# Side-chain changes in a minibinder against ribonuclease VapC

The target was the bacterial ribonuclease VapC.

Target sequence: MPLFDTDVLIDILRGKAGAKEAVLKYSGMENLISVITYGEILFGMREHEDEKTLMFLNAFKTVGVEKETAEIALDIKRRSKGHSLELYDCLIAAIAIKRNIPLITRNKKHYPDKRVRVITPEY

Starting binder sequence: GKEEKEEKRKEIDEAMDKVVELFKKLRKEAKEKGDEEGDLKARNFIFVSFLYYVDALQKLANAN

Backbone model:
């Protein structure tokens, strides 16, 4: 059950060449996104594009952020002092760690903590 | 030309509208019966369908 990062979903929505094939290659029986990714896509939608995009998002299982997730995110930030990590990236990484699942992203540099199994699709 | 691309775009959008309506129906039926496997199958159906929909739109935009 892979966790897809926001950048990969944006690439799909924009029709970037090769994104479809890459997503299909790494998709599992059930595909996950964080509620952070869900919210980022919602806030970036144009109103006339809403229904089809929402149905695509509803194909994923959306995973929330709990208190433990936030505590793990803080630990990630502290272990990565040589990096300027954003809260949202730390929360996404924490979800991947807690669930012991791969994170599918092209922003590998945002996820320096080795406990995160990062898969970087090429396209 | 431009009119031909717009008409083909409309056809692709309309096909996807039908897929969306089928997805809504399948999810509603699955939820009413507590059918978790049916819900997952419906979600996988729309997942793949949307990927091909966006791919079709992109290929149309790049066509001469």
């Amino acid at each position: 059950m892979p966790l897809f990062d926001t950048d990969v979903l944006i690439d799909i929505l924009r029709g970037k060449a090769g994104a479809k094939e890459a997503v299909l290659k790494y998709s599992g029986m059930e595909n996950l996104i964080s509620v952070i990714t869900y919210g980022e896509i919602l806030f970036g939608m144009r109103e006339h594009e809403d229904e089809k995009t929402l149905m695509f998002l509803n194909a994923f299982k959306t995973v929330g952020v709990e208190k433990e997730t936030a505590e793990i995110a803080l630990d990630i930030k502290r272990r990565s002092k040589g990096h300027s990590l954003e809260l949202y990236d730390c929360l996404i990484a924490a979800i991947a760690i807690k669930r012991n699942i791969p994170l599918i992203t092209r922003n590998k540099k945002h996820y320096p903590d080795k406990r995160v199994r990062v898969i970087t699709p090429e396209y | 030309g431009k009119e031909e691309k717009e008409e083909k775009r409309k056809e692709i959008d309309e096909a996807m509208d039908k897929v969306v309506e089928l997805f809504k129906k399948l999810r509603k039926e699955a939820k009413e019966k507590g059918d978790e496997e049916g819900d997952l199958k419906a979600r996988n159906f729309i997942f793949v369908s949307f990927l091909y929909y966006v791919d079709a739109l992109q290929k149309l935009a790049n066509a001469n």

All structures here were modeled, and every effect on binding should be read as a prediction, not a measurement.

## Step 1: F47H

F47H sharply reduced predicted binding relative to the parent, the best design so far and here the starting binder. F47, on the binder's second helix, had lain against target V23, S27, N31, F56, A59 and F60. The variant could not be placed reliably, which suggested that a smaller, more polar ring suited this largely nonpolar patch poorly.

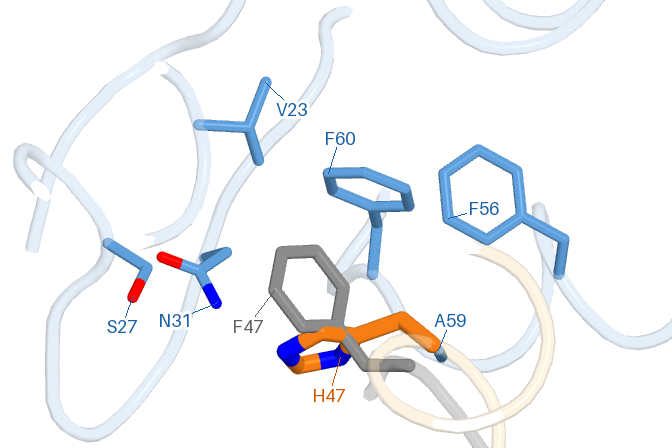
F47H overlaid on the parent's pose near target V23, F56 and F60, with the old side chain gray, the new one orange and target residues blue. Only one of the repeated predictions is pictured each time, with dashes for its possible hydrogen bonds; the discussion ignores those that don't recur across predictions.

## Step 2: K24R

The modeled interaction of the K24R variant lost strength against the parent. K24, on the binder's first helix, had formed a salt bridge with target E51 and rested against target M55. Arginine kept the bridge but left M55, a loss that may have outweighed a new contact between binder F50 and target I12.

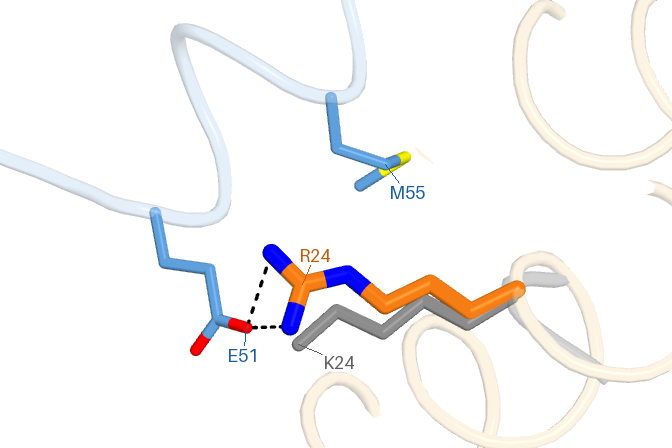
K24R with target E51 and M55.

## Step 3: K24Y

K24Y severely impaired predicted binding. Tyrosine only grazed target E51, giving up both the salt bridge and the contact with target M55. A rigid, neutral ring apparently could not replace lysine's charged tip and flexible stem.

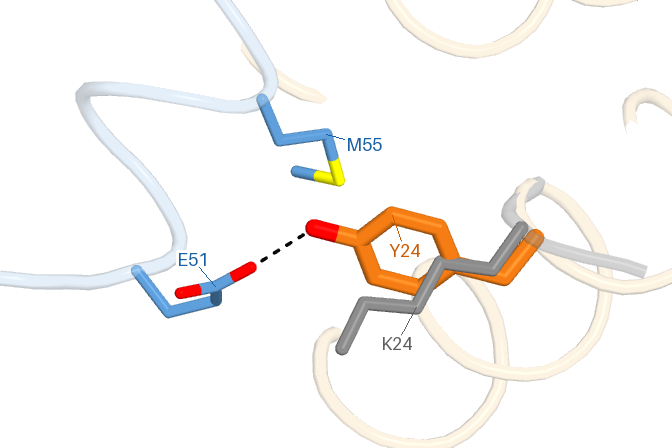
K24Y with target E51 and M55.

## Step 4: F23Y

For the binder carrying F23Y, the computed association was disfavored relative to the parent. F23, on the first helix, had touched target M55 and N58, whereas tyrosine retained only M55. The added hydroxyl found no hydrogen-bond partner on the target and may have shifted the ring.

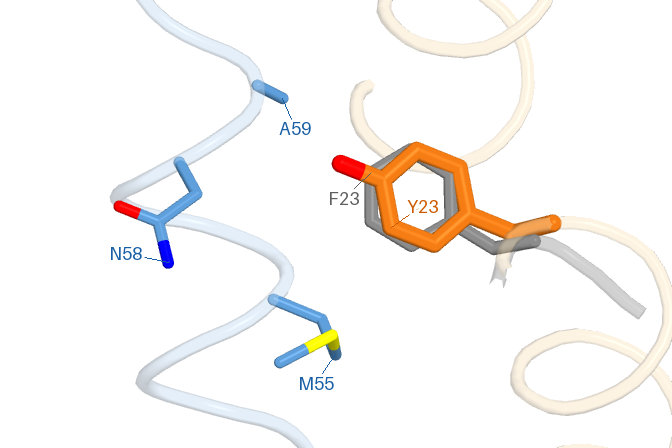
F23Y with target M55, N58 and A59.

## Step 5: L51D

L51D greatly reduced predicted binding. L51, on the second helix, had nestled among target I12, K20, V23, L24 and F56, and aspartate yielded no dependable model of the complex. Removing a carboxylate from water in such greasy surroundings was probably too costly, even with target K20 nearby.

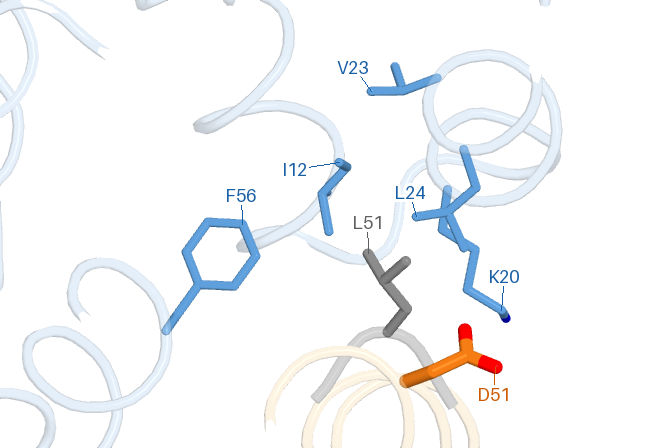
L51D with target I12, K20, V23, L24 and F56.

## Step 6: M16Q

The M16Q variant gained predicted strength over the parent and replaced it. Methionine and glutamine at this first-helix position both lay against target K52, so the contacts did not explain the gain. A polar amide may simply have been a better neighbor for the charged lysine.

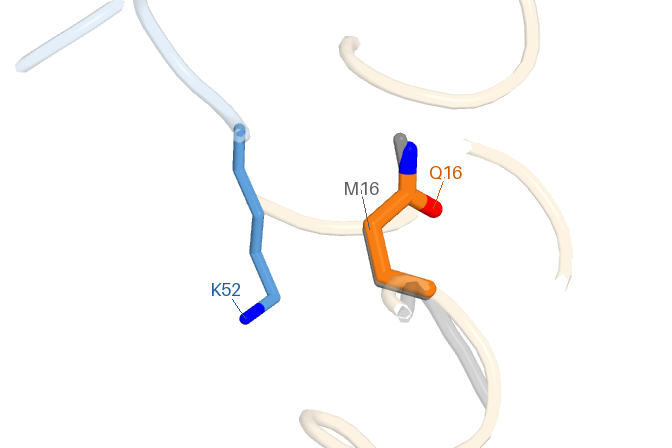
M16Q with target K52.

## Step 7: F23L

F23L badly impaired predicted binding. In the new parent, binder F23 leaned on target M55; with leucine, the binding pose became uncertain. Taken with F23Y, this suggested a preference for a ring that was both broad and wholly nonpolar.

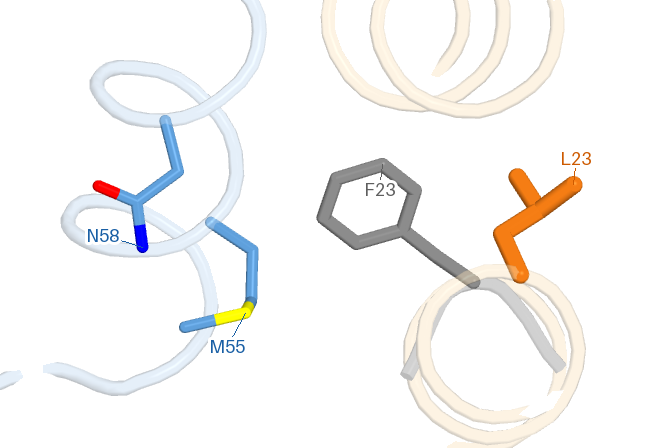
F23L overlaid on the parent's pose beside target M55 and N58.

## Step 8: R43E

With R43E, the computed association was strongly disfavored. R43, on the second helix, had made a salt bridge with target E30 and had both touched target A59 and hydrogen-bonded to its backbone. The variant had no reliable pose, plausibly because glutamate would repel E30 and could not donate that hydrogen bond.

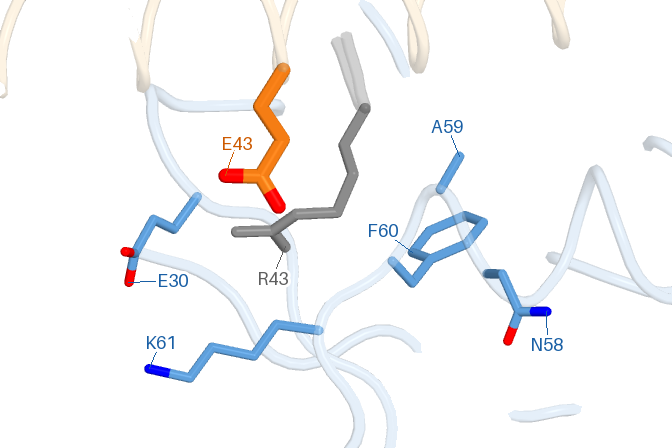
R43E with target E30, A59 and neighboring residues.

## Step 9: V20A

V20A lowered predicted binding. V20, on the first helix, had fitted against target E51, K52 and M55, but alanine reached only M55. Binder F23 also lost target M55, and binder F47 lost target A59, so valine's branches seemed to help seat both helices.

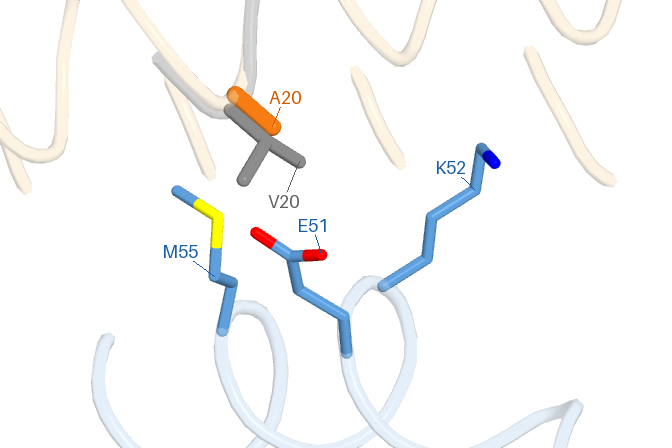
V20A with target E51, K52 and M55.

## Step 10: V54T

The modeled interaction grew stronger with V54T, and the change joined M16Q in the parent. Valine, on the second helix, had merely brushed target I12, L13 and G15. Threonine hydrogen-bonded to the I12 backbone and settled against L13, while binder F50 gained contact with I12. Its hydroxyl probably supplied a partner for the target backbone without adding bulk.

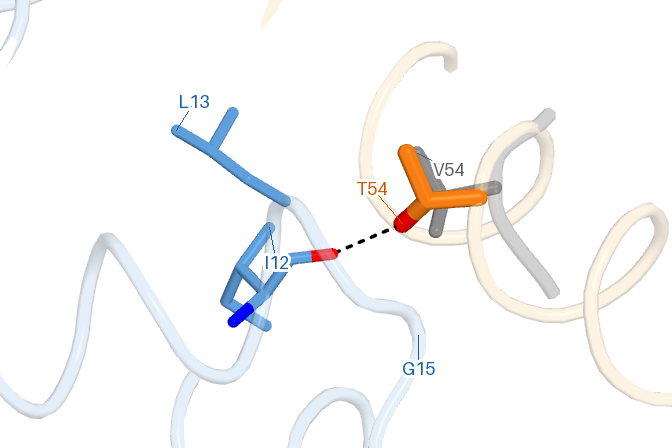
V54T with target I12, L13 and G15.

## Step 11: V48I

V48I impaired predicted binding. At this second-helix position, valine and isoleucine alike only skimmed target L24, so the extra carbon added no useful packing. Binder F47 lost its contact with target A59, perhaps through a small shift of the helix.

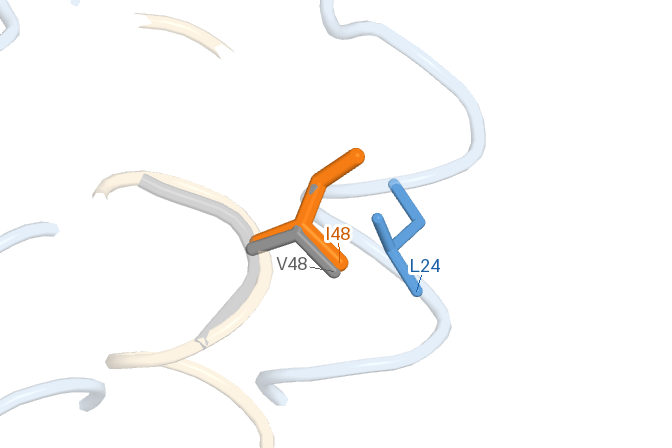
V48I with target L24.

## Step 12: K24E

For the binder carrying K24E, the predicted association fell far below the parent's. Glutamate kept the contact with target M55 but lost the salt bridge to target E51. Binder V20 drew away from target E51 and K52, and binder E21 no longer sat near the like charge of E51. Together, the substitutions at position 24 implied that positive charge mattered most and that lysine best combined it with packing on M55.

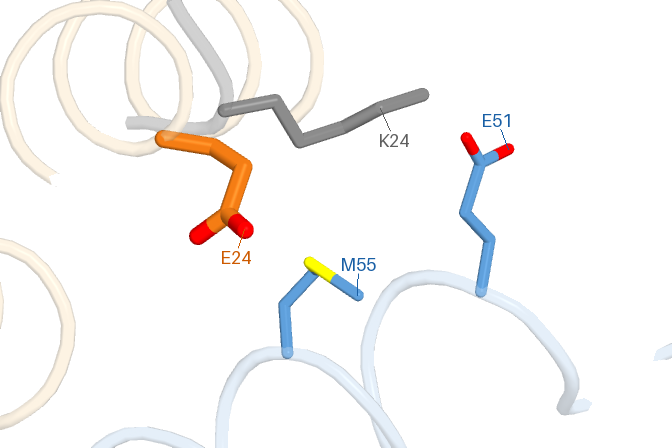
K24E with target E51 and M55.

## Step 13: F47N

F47N cut predicted binding sharply. As with histidine, no trustworthy pose emerged to show what remained of phenylalanine's contacts around target V23, F56 and F60. Both results pointed to a need for a large hydrophobic side chain.

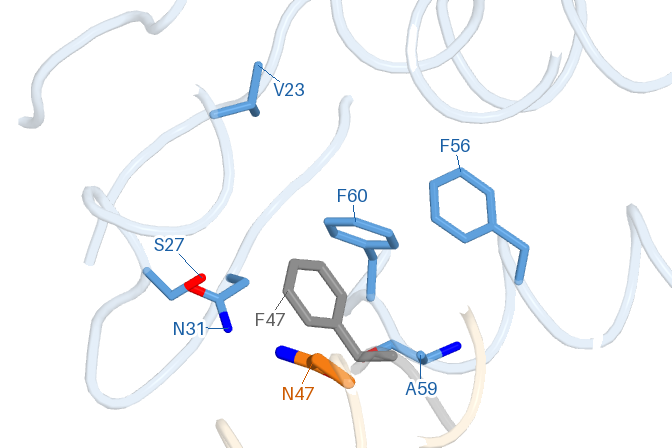
F47N with target V23, S27, N31, F56, A59 and F60.

## Step 14: N44M

The N44M variant lost much predicted strength against the parent. N44, on the second helix, had hydrogen-bonded to the backbone of M29 in a target loop. Methionine, which is longer and lacks the amide, gave no convincing pose, suggesting that this polar link helped position the binder.

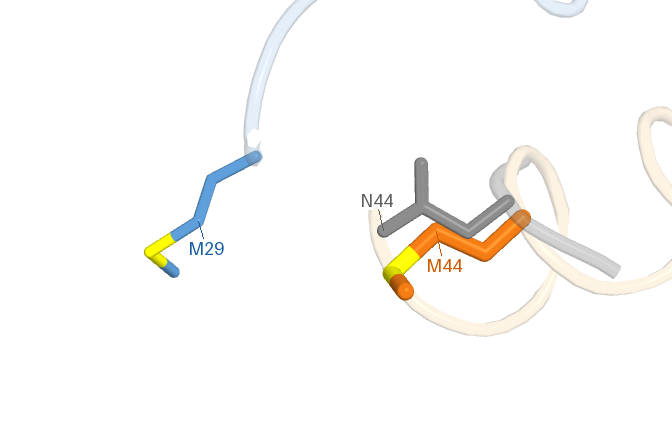
N44M with target M29.

## Step 15: T54I

T54I heavily impaired predicted binding. Isoleucine forfeited the hydrogen bond to the backbone of target I12 and, like the original valine, made only glancing contact with target I12, L13 and G15. Binder F50 also lost I12, and binder L51 lost target V23. The site appeared to reward a small hydrogen-bonding group over hydrophobic bulk.

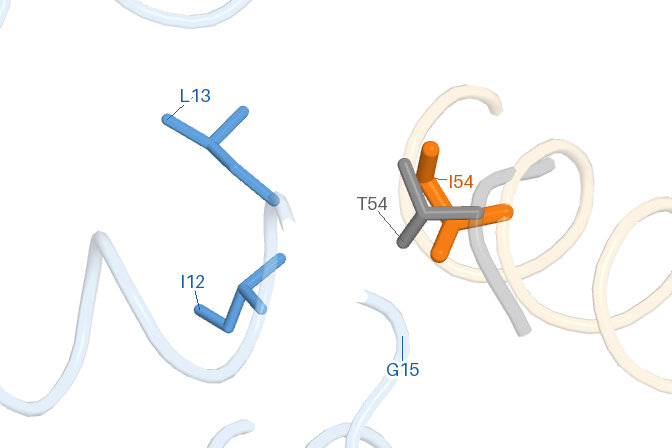
T54I with target I12, L13 and G15.

## Step 16: Y53F

With Y53F, the computed association was much less favorable than the parent's. Y53, on the second helix, had rested against target K52, but phenylalanine made no lasting contact with the target. Binder V20 lost target K52 and M55, binder F47 lost target A59, and binder D55 approached the like charge of target E21. The hydroxyl may have steadied the ring beside the lysine, although no hydrogen bond to the target had been evident.

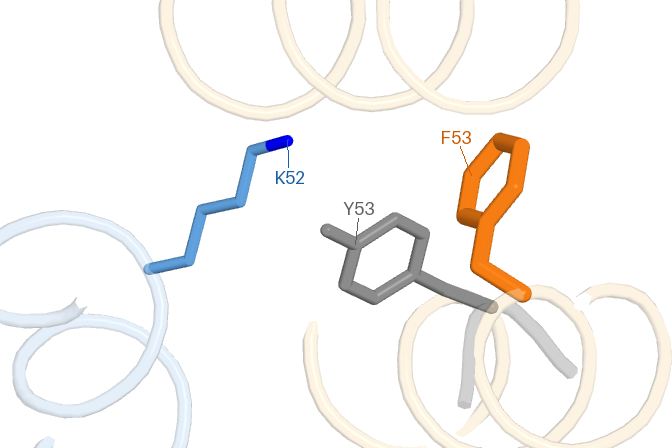
Y53F with target K52.

## Step 17: L40D

L40D caused a large drop in predicted binding. In the parent, this second-helix leucine made only faint contact with target M29. Aspartate put a negative charge beside target E30, and binder N44 lost its hydrogen bond to the M29 backbone. Repulsion at a peripheral position had probably disturbed the neighboring link.

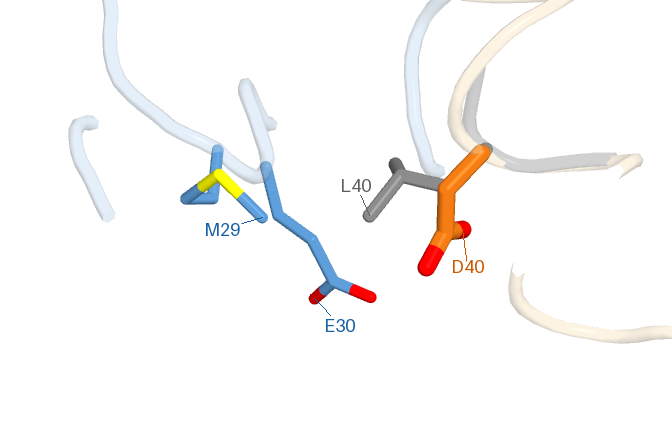
L40D with target M29 and E30.

## Step 18: I46Y

The modeled interaction of the I46Y variant gained strength over the parent, and the change was kept. Isoleucine, on the second helix, had touched target M55 and A59. Tyrosine retained M55, traded A59 for target F56 and hydrogen-bonded to the backbone of target K52. Binder F23 took up contact with A59 as binder F47 released it. The longer side chain seemed to succeed by combining aromatic packing with a backbone hydrogen bond.

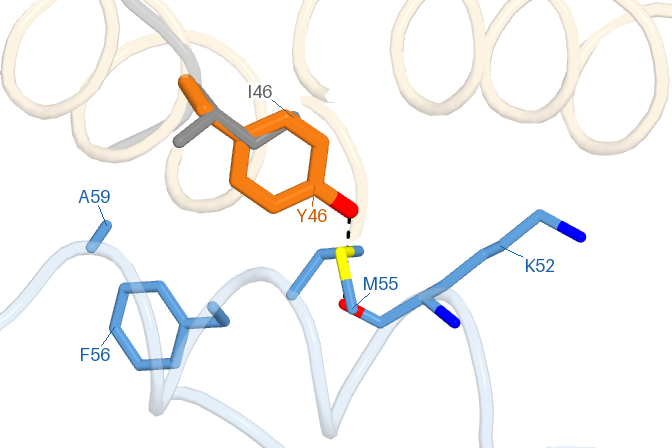
I46Y with target K52, M55, F56 and A59.

## The resulting design

The best design carried M16Q/I46Y/V54T. It was predicted to bind far better than the starting binder, and its interface was modeled with confidence.

Final binder sequence: GKEEKEEKRKEIDEAQDKVVELFKKLRKEAKEKGDEEGDLKARNFYFVSFLYYTDALQKLANAN

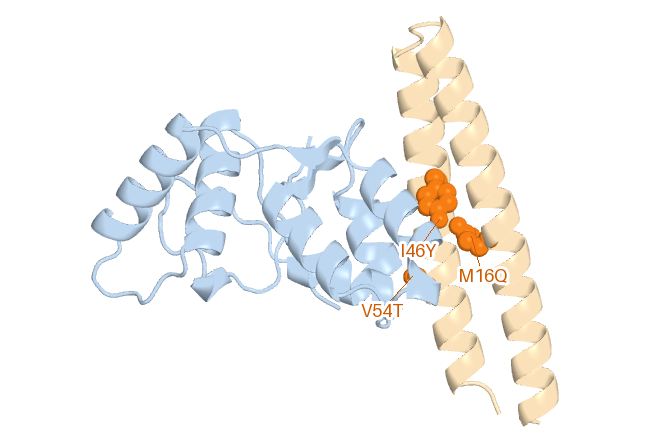
The final complex, with the target pale blue, the binder pale orange and the side chains that differ from the start as orange spheres.

## What the target wants from a binder

The predictions favored a hydrophobic core on the binder's second helix, with F47 and L51 covering the surface around target V23 and F56. Binder F50 shared that surface but was never varied. On the first helix, V20 and F23 fitted against target M55, and both fared better than their replacements.

Around this core, the models favored precisely placed polar groups. Binder N44, Y46 and T54 hydrogen-bonded to the target backbone at M29, K52 and I12, respectively, while binder K24 and R43 paired with target E51 and E30. Beside target K52, glutamine was preferred at binder position 16 and tyrosine at 53.

The predictions argued against polar replacements at binder positions 47 and 51, acids at 24, 40 and 43, and trimming the side chains at 20 and 23. They also disfavored exchanging the hydrogen-bonding groups at 44 and 54 for hydrophobic ones. Extra size was favored at 46, where it brought both new packing and a hydrogen bond, but not at 48, where it brought neither.